Target: the viral head-to-tail stopper

Target sequence: MSVSETLTQEPEMSSTRKVQATNPHTGATTVRTSKSKVYTHALVVKQSAQESFILPAGTYTVPAKRVRGRHIRSYQTTLSFDEVVEAREESWAVWSFHTSYDAAAKAGRSEVSQSVTRNDEEKAIYGNLAAKRTPFIGDFEVVEVEVLDEGFNA

Starting minibinder: MSEKELALVEAARAAVSGLMRRGKPVEVTVTSRFPDGEEAAVRLYRDPKGRIRAEITVGDRPPLYVRIDYDEDAGTATYTEERQ

Here is the predicted structure of the unmutated complex.
Amino acid sequence: MSVSETLTQEPEMSSTRKVQATNPHTGATTVRTSKSKVYTHALVVKQSAQESFILPAGTYTVPAKRVRGRHIRSYQTTLSFDEVVEAREESWAVWSFHTSYDAAAKAGRSEVSQSVTRNDEEKAIYGNLAAKRTPFIGDFEVVEVEVLDEGFNA
Amino acid sequence: MSEKELALVEAARAAVSGLMRRGKPVEVTVTSRFPDGEEAAVRLYRDPKGRIRAEITVGDRPPLYVRIDYDEDAGTATYTEERQ
Repeated sequence: MSVSETLTQEPEMSSTRKVQATNPHTGATTVRTSKSKVYTHALVVKQSAQESFILPAGTYTVPAKRVRGRHIRSYQTTLSFDEVVEAREESWAVWSFHTSYDAAAKAGRSEVSQSVTRNDEEKAIYGNLAAKRTPFIGDFEVVEVEVLDEGFNA
Repeated sequence: MSEKELALVEAARAAVSGLMRRGKPVEVTVTSRFPDGEEAAVRLYRDPKGRIRAEITVGDRPPLYVRIDYDEDAGTATYTEERQ
């Protein structure tokens, strides 16, 4: 009796939605639950391979740049210890979840271009591409998610 | 926020994004030196509720406190100034 009445009441909060993306290149699945967003698509990206290397301890110069229209002058930053950058193999990975195909595709195009910018910024500080710590994104795909569970929305 | 503080806030935001993407601890301290000789530090830590914060100290000035929020879905970090 009381259980039925509880089940018919709308919650004070938004609905809960559980979705799954399947990586079309590996078959691996990734699950995401959200109370506030209706995910429909996932972005899958191709991450570059990287050989291992050591980023030496020392002082590095961060070049001048502009952030949100403000000029930020050059400054020095210090790595106190050698940083081991671990090797990774080229791989496809589920990267992010989105509420539409267009949002996912826009994010994919942005990741491709921004991965180059991020790596150029690291090269400007630490030298050649071997010093990079963020993968290049060379390609992307957009996949539809599968809805696994969906609660009521208040 | 001063130009030096903005530089360090942006560095903190980028560091959190990189550390979280690699699954590394965010509790770190990074020191910097500006061309005029002024020294600075960024201390990344978690508060008692687990939220990521940066304490930014430039020279003898009072620290600037920033909360950094990491969006696991987008793989990006944003910041909110909590000046006291």

Every structure and every effect on binding described here comes from computational prediction, not from measurement.

## Design 1

The binder edits S2E+S32T+F34L are predicted to impair binding severely relative to the starting sequence, which remains the working design. Originally, binder S2 only grazes target R70, while S32 and F34, on the binder's first strand, both rest against target Y75. The variant cannot be placed reliably on the target. Disturbed packing around Y75 is a plausible cause, but the three edits cannot be separated here.

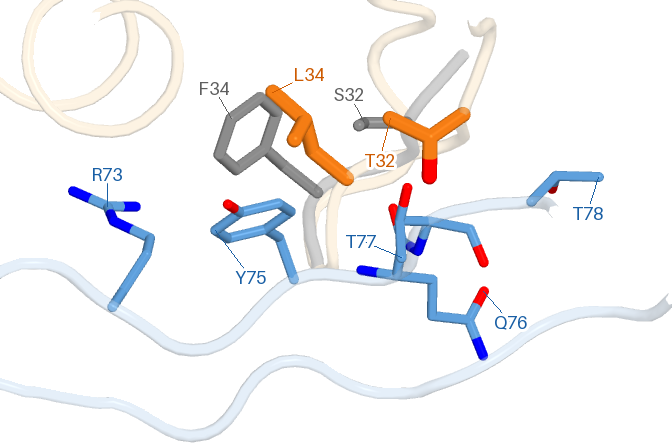
S32T+F34L laid onto the working design's pose near target Y75, Q76 and T77, with old side chains gray, new ones orange and target residues blue. Each close-up shows one of several predicted models, with close polar atoms joined by dashes; the description keeps to bonds found in a majority of the models.

## Design 2

E10M+S32Q is expected to give a much weaker binder and is dropped. In the working design, E10 on the binder's first helix touches target V67, and binder S32 touches target Y75. With both replaced, no dependable pose emerges, and either edit could be responsible.

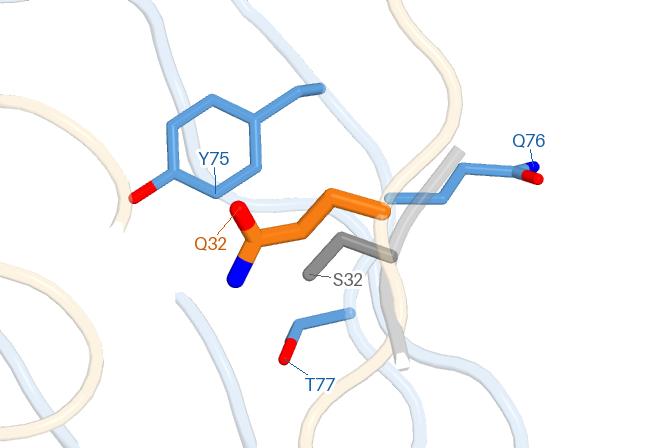
S32Q beside target Y75, Q76 and T77.

## Design 3

D73T alone is predicted to impair binding greatly. From a binder loop, D73 lies against target R32, forms a salt bridge with it and hydrogen bonds to target Y39. Threonine is uncharged and branches close to the backbone, so it probably cannot maintain this arrangement. The complex becomes uncertain, and D73 stays.

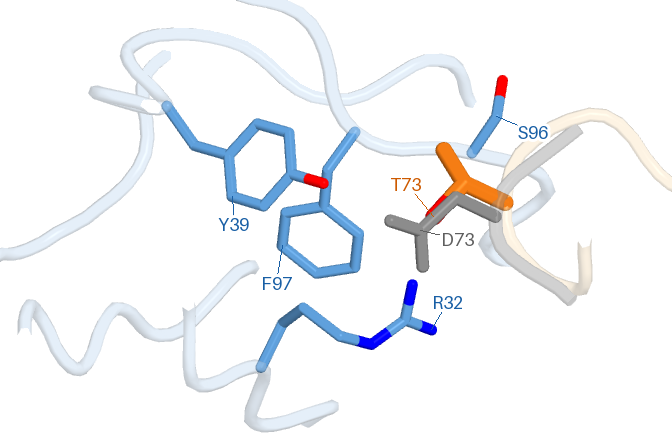
D73T laid onto the working design's pose near target R32, Y39 and F97.

## Design 4

E10W is predicted to improve binding and enters the working design. Both the old and the new side chain contact target V67. A broad indole ring is likely a better partner for that nonpolar valine than a glutamate, whose charge is costly to shield from water.

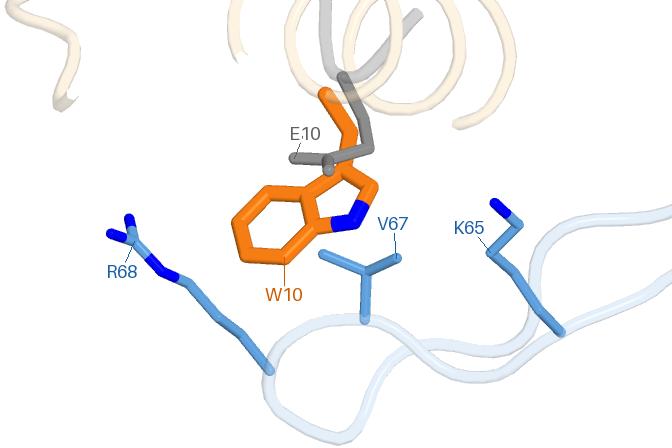
E10W with target K65, V67 and R68.

## Design 5

With F34L, the design is expected to be a far weaker binder, so F34 is retained. The phenylalanine sits against target Y75, whereas the leucine variant has no trustworthy placement. Since leucine is also hydrophobic, the size or flat aromatic shape of the ring seems to matter.

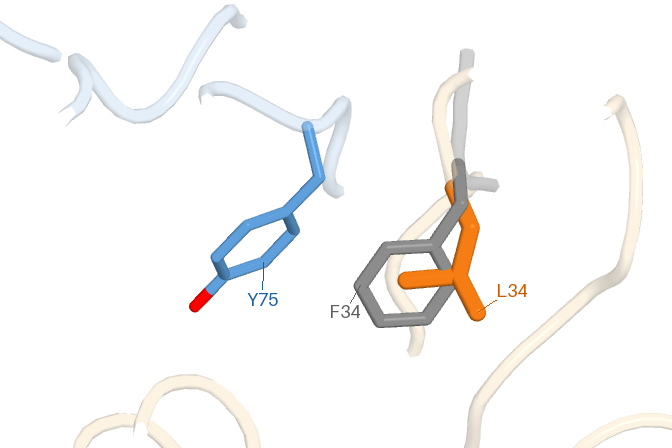
F34L laid onto the working design's pose beside target Y75.

## Design 6

S32Q on its own is predicted to impair binding sharply and is set aside. Binder S32 fits against target Y75, and with glutamine there the bound arrangement is unresolved. The longer side chain may simply lack room.

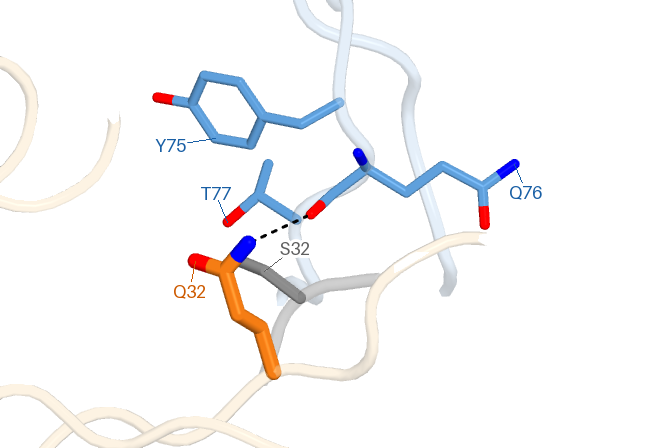
S32Q near target Y75, Q76 and T77.

## Design 7

A stronger binder is expected from R22M+G75K, and both edits carry forward. In the working design's model, binder R22 only brushes target R133 and T134, and binder G75 has no consistent contact. Now M22 settles against target T134, while K75 lies along target W95 and hydrogen bonds to its backbone. Lysine suits such a role because it pairs a long hydrocarbon stem with hydrogen bond donors, although either edit may supply the gain.

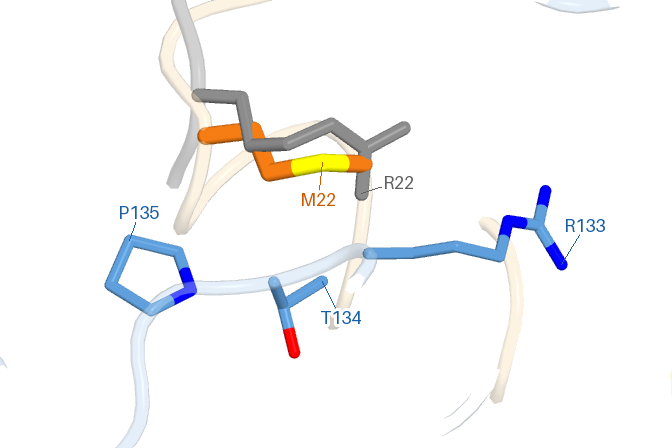
R22M beside target R133, T134 and P135.

## Design 8

A11V+T31H+D73N is predicted to impair binding heavily, leaving the working design unchanged. Beforehand, binder A11 is at the fringe of target Y75, binder T31 makes backbone hydrogen bonds with target T77 and T78, and binder D73 forms a salt bridge, here with target K37. The variant finds no convincing pose. Losing the negative charge at position 73 would fit the D73T result, but the other edits may contribute.

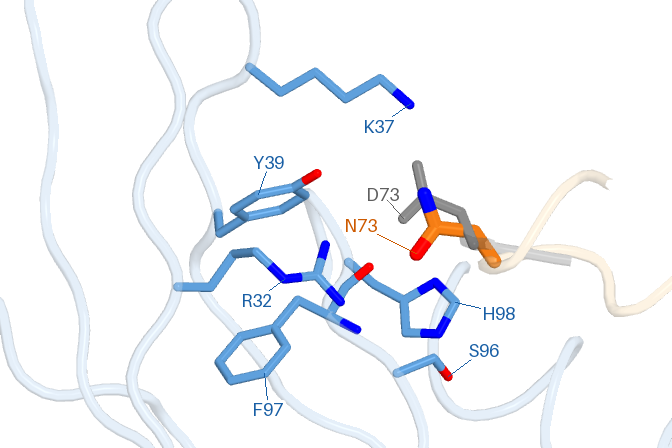
D73N laid onto the working design's pose among target R32, K37, Y39 and F97.

## Design 9

E3I+E72L+K75D is expected to make a much weaker binder and is not kept. Binder E3 normally touches target I72 and holds target R73 through a salt bridge and a hydrogen bond to its backbone. Binder E72 scarcely reaches target S96, and binder K75 engages target W95. Shortening position 75 and reversing its charge could disrupt that contact, but with three edits and no reliable pose, the cause stays open.

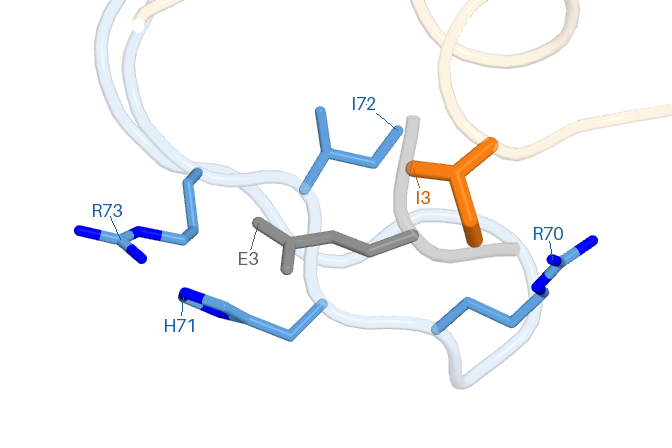
E3I near target R70, I72 and R73.

## Design 10

Together, A7Y+S32T+R33S are predicted to impair binding severely, and none is adopted. In the working design, A7 nestles against target I72 and Y75, S32 also meets Y75, and R33 pairs backbone to backbone with target Q76. The variant's position on the target is unclear. Extra bulk at binder position 7 or 32 may crowd the tyrosine, though no edit is isolated.

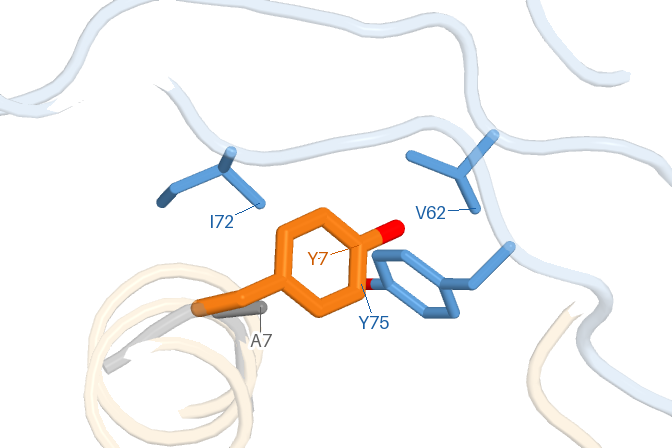
A7Y laid onto the working design's pose near target V62, I72 and Y75.

## Design 11

M22R+V28K+P35E is predicted to improve binding and becomes the working design. Restoring binder R22 gives up the packing against target T134 and puts a positive charge near target R133. Binder K28 just reaches target E83, where valine had no steady partner. Position 35 moves its contact from target Y75 to target R73, and binder D73 loses its salt bridge to target K37.

K28 and E35 each sit near an opposite charge, which may help, but these mixed changes do not clearly explain the gain.

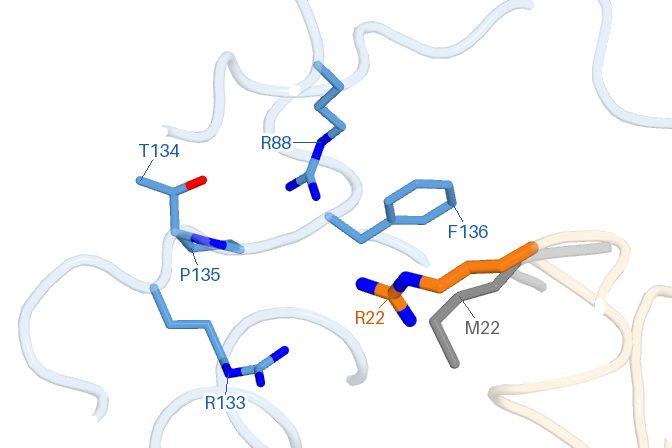
M22R with target R88, R133, T134 and P135.

## Design 12

A far weaker binder is expected with A7L, so the alanine stays. Its methyl group tucks against target I72 and Y75, and the leucine variant yields no credible complex. This site probably has too little space for a larger side chain, even a hydrophobic one, which also fits the design containing A7Y.

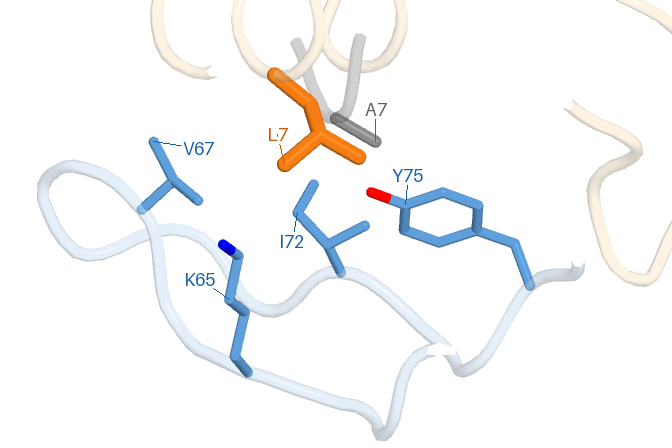
A7L among target V67, I72 and Y75.

## Design 13

R33L is predicted to impair binding and is left out. The main-chain hydrogen bond to target Q76 survives, but binder E35 loses contact with target R73. The arginine may therefore help indirectly, perhaps by positioning the neighbouring loop.

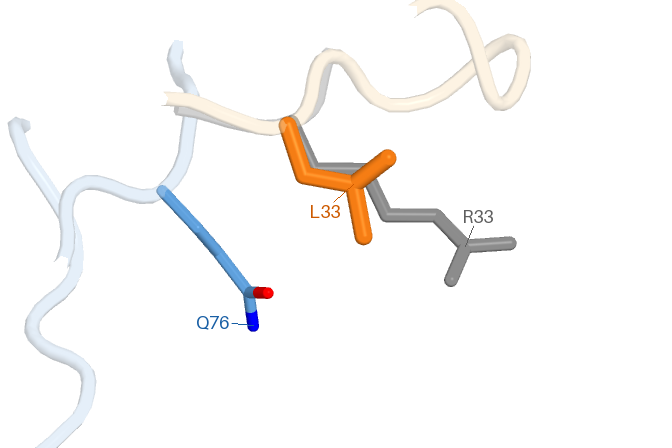
R33L beside target Q76.

## Design 14

L6H+L8M+S17N is expected to be a much weaker binder and is discarded. Binder L6 spans target V67, R70 and I72, whereas H6 keeps only R70, to which it hydrogen bonds. Binder M8 meets target Y75 more fully than leucine does, and N17 loses the serine's faint contact with target R118.

The pose also shifts. Binder W10 gains target I72 and binder F34 gains target R73, but M1 loses its backbone hydrogen bond to target R70, and E3 loses its contact with target I72 and its hydrogen bond to R73. A polar ring in place of L6 may loosen this end of the helix, although the edits are not separated.

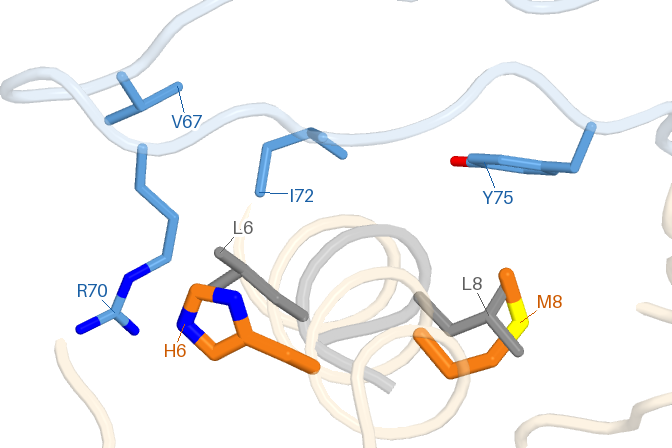
L6H+L8M with target V67, R70, I72 and Y75.

## Design 15

E35N+D73E leaves predicted binding about the same, and the working design stands. Binder position 35 exchanges contact with target R73 for a hydrogen bond to the backbone of target S74. Binder E73 keeps the hydrogen bond to target Y39 and forms its salt bridge with target K37 instead of R32. Alongside the threonine and asparagine variants, this suggests that charge matters more than length at position 73.

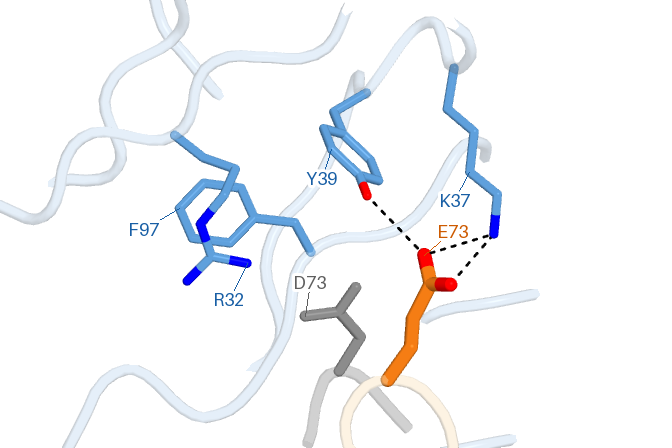
D73E near target R32, K37 and Y39.

## Design 16

The pair L6W+K75W is predicted to impair binding greatly and goes no further. Binder L6 fits among target V67, R70 and I72, and binder K75 lies on target W95. With two tryptophans, no well-defined pose remains. Either ring could be too bulky for its site.

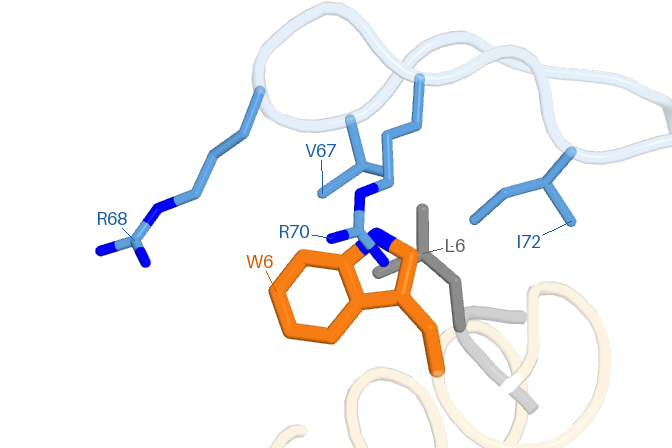
L6W among target V67, R68, R70 and I72.

## Design 17

With E3D, binding is expected to be essentially unchanged, and E3 is kept. The shorter acid still touches target I72 but trades its bonds with target R73 for a salt bridge to target R70. Binder E35 picks up a salt bridge to R73, while binder L6 and A7 lose contact with I72. The gains and losses appear to balance.

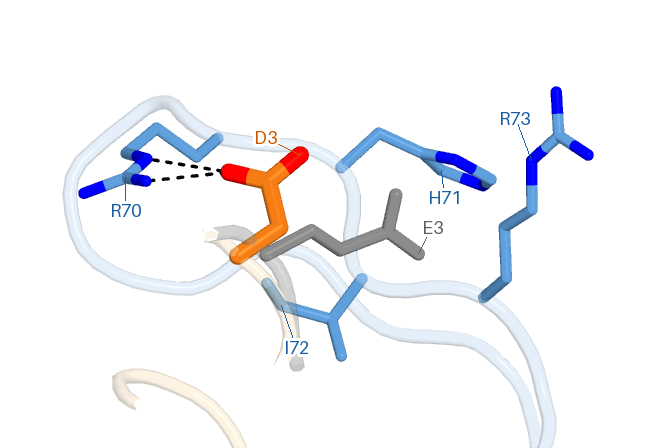
E3D beside target R70, I72 and R73.

## Design 18

E3V is predicted neither to improve nor to impair binding appreciably, so it is not carried forward. Valine preserves the contact with target I72 but gives up the glutamate's bonds to target R73. Binder L6 loses I72, and binder E35 again forms a salt bridge with R73, which may compensate. In this background, position 3 does not seem to need a charge.

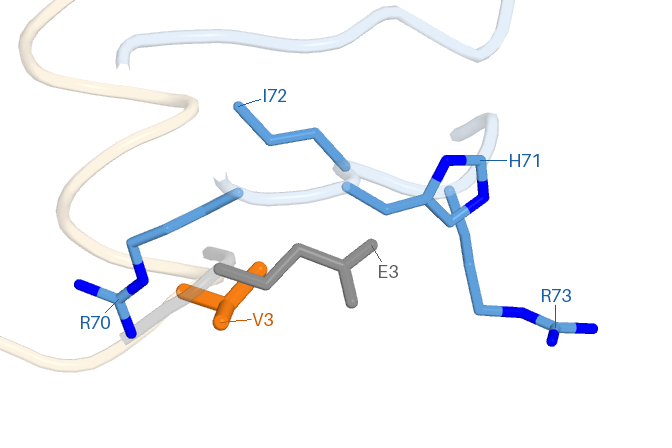
E3V beside target R70, I72 and R73.

## Design 19

R21H is expected to give a stronger binder and joins the working design. Binder R21 forms a salt bridge with target E111 but sits close to the positive target R118. H21 hydrogen bonds to E111 and rests against target W95, R118 and T134. The compact, mostly neutral ring probably eases repulsion while adding packing.

Elsewhere, binder D73 gains packing with target Y39 and a main-chain hydrogen bond with target F97. Binder Y79 loses its hydrogen bond to target R68, and binder R13 comes near that like charge.

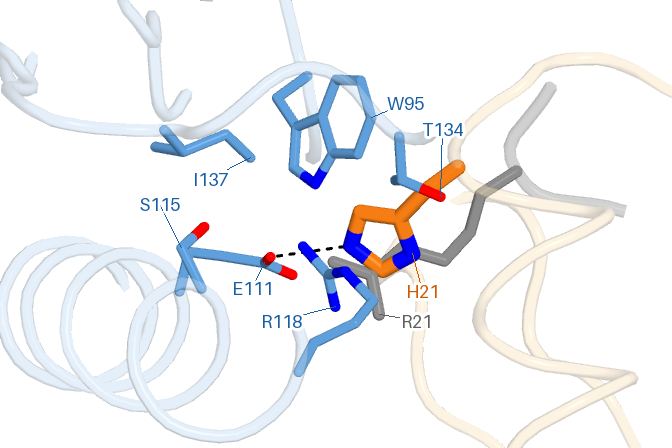
R21H with target W95, E111, R118 and T134.

## The resulting binder

Design 19 ranks highest in the series and is predicted to be a much stronger binder than the start, with a confidently modelled interface. It carries E10W+R21H+V28K+P35E+G75K, with position 22 back at its original arginine.

Final sequence: MSEKELALVWAARAAVSGLMHRGKPVEKTVTSRFEDGEEAAVRLYRDPKGRIRAEITVGDRPPLYVRIDYDEDAKTATYTEERQ

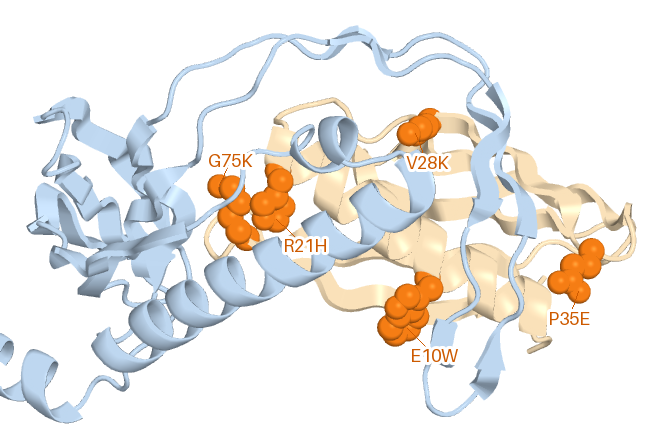
The whole final complex, with the target pale blue, the binder pale orange and side chains that differ from the start as orange spheres.

## What this target wants

The predictions favor a close fit around target V67, I72 and Y75. On the binder's first helix, that means a small alanine at 7, a large aromatic side chain at 10 and probably leucine at 6, which is only varied alongside other edits. On the first strand, binder T31 and R33 make backbone hydrogen bonds along target Q76 to T78, while a small serine at 32 and phenylalanine at 34 meet target Y75. Arginine is preferred to leucine at 33.

Beyond this patch, the predictions favor an acid at binder position 73, facing target R32, K37 and Y39, and histidine over arginine at 21, near target W95, E111 and R118. Binder K75, K28 and E35 belong to favorable combinations, though their individual shares are unknown. Position 3 is more permissive, accepting glutamate, aspartate or valine when E35 is present.

The changes to avoid, on these predictions, are added bulk at binder positions 7 and 32, loss of the aromatic ring at 34 and removal of the negative charge at 73.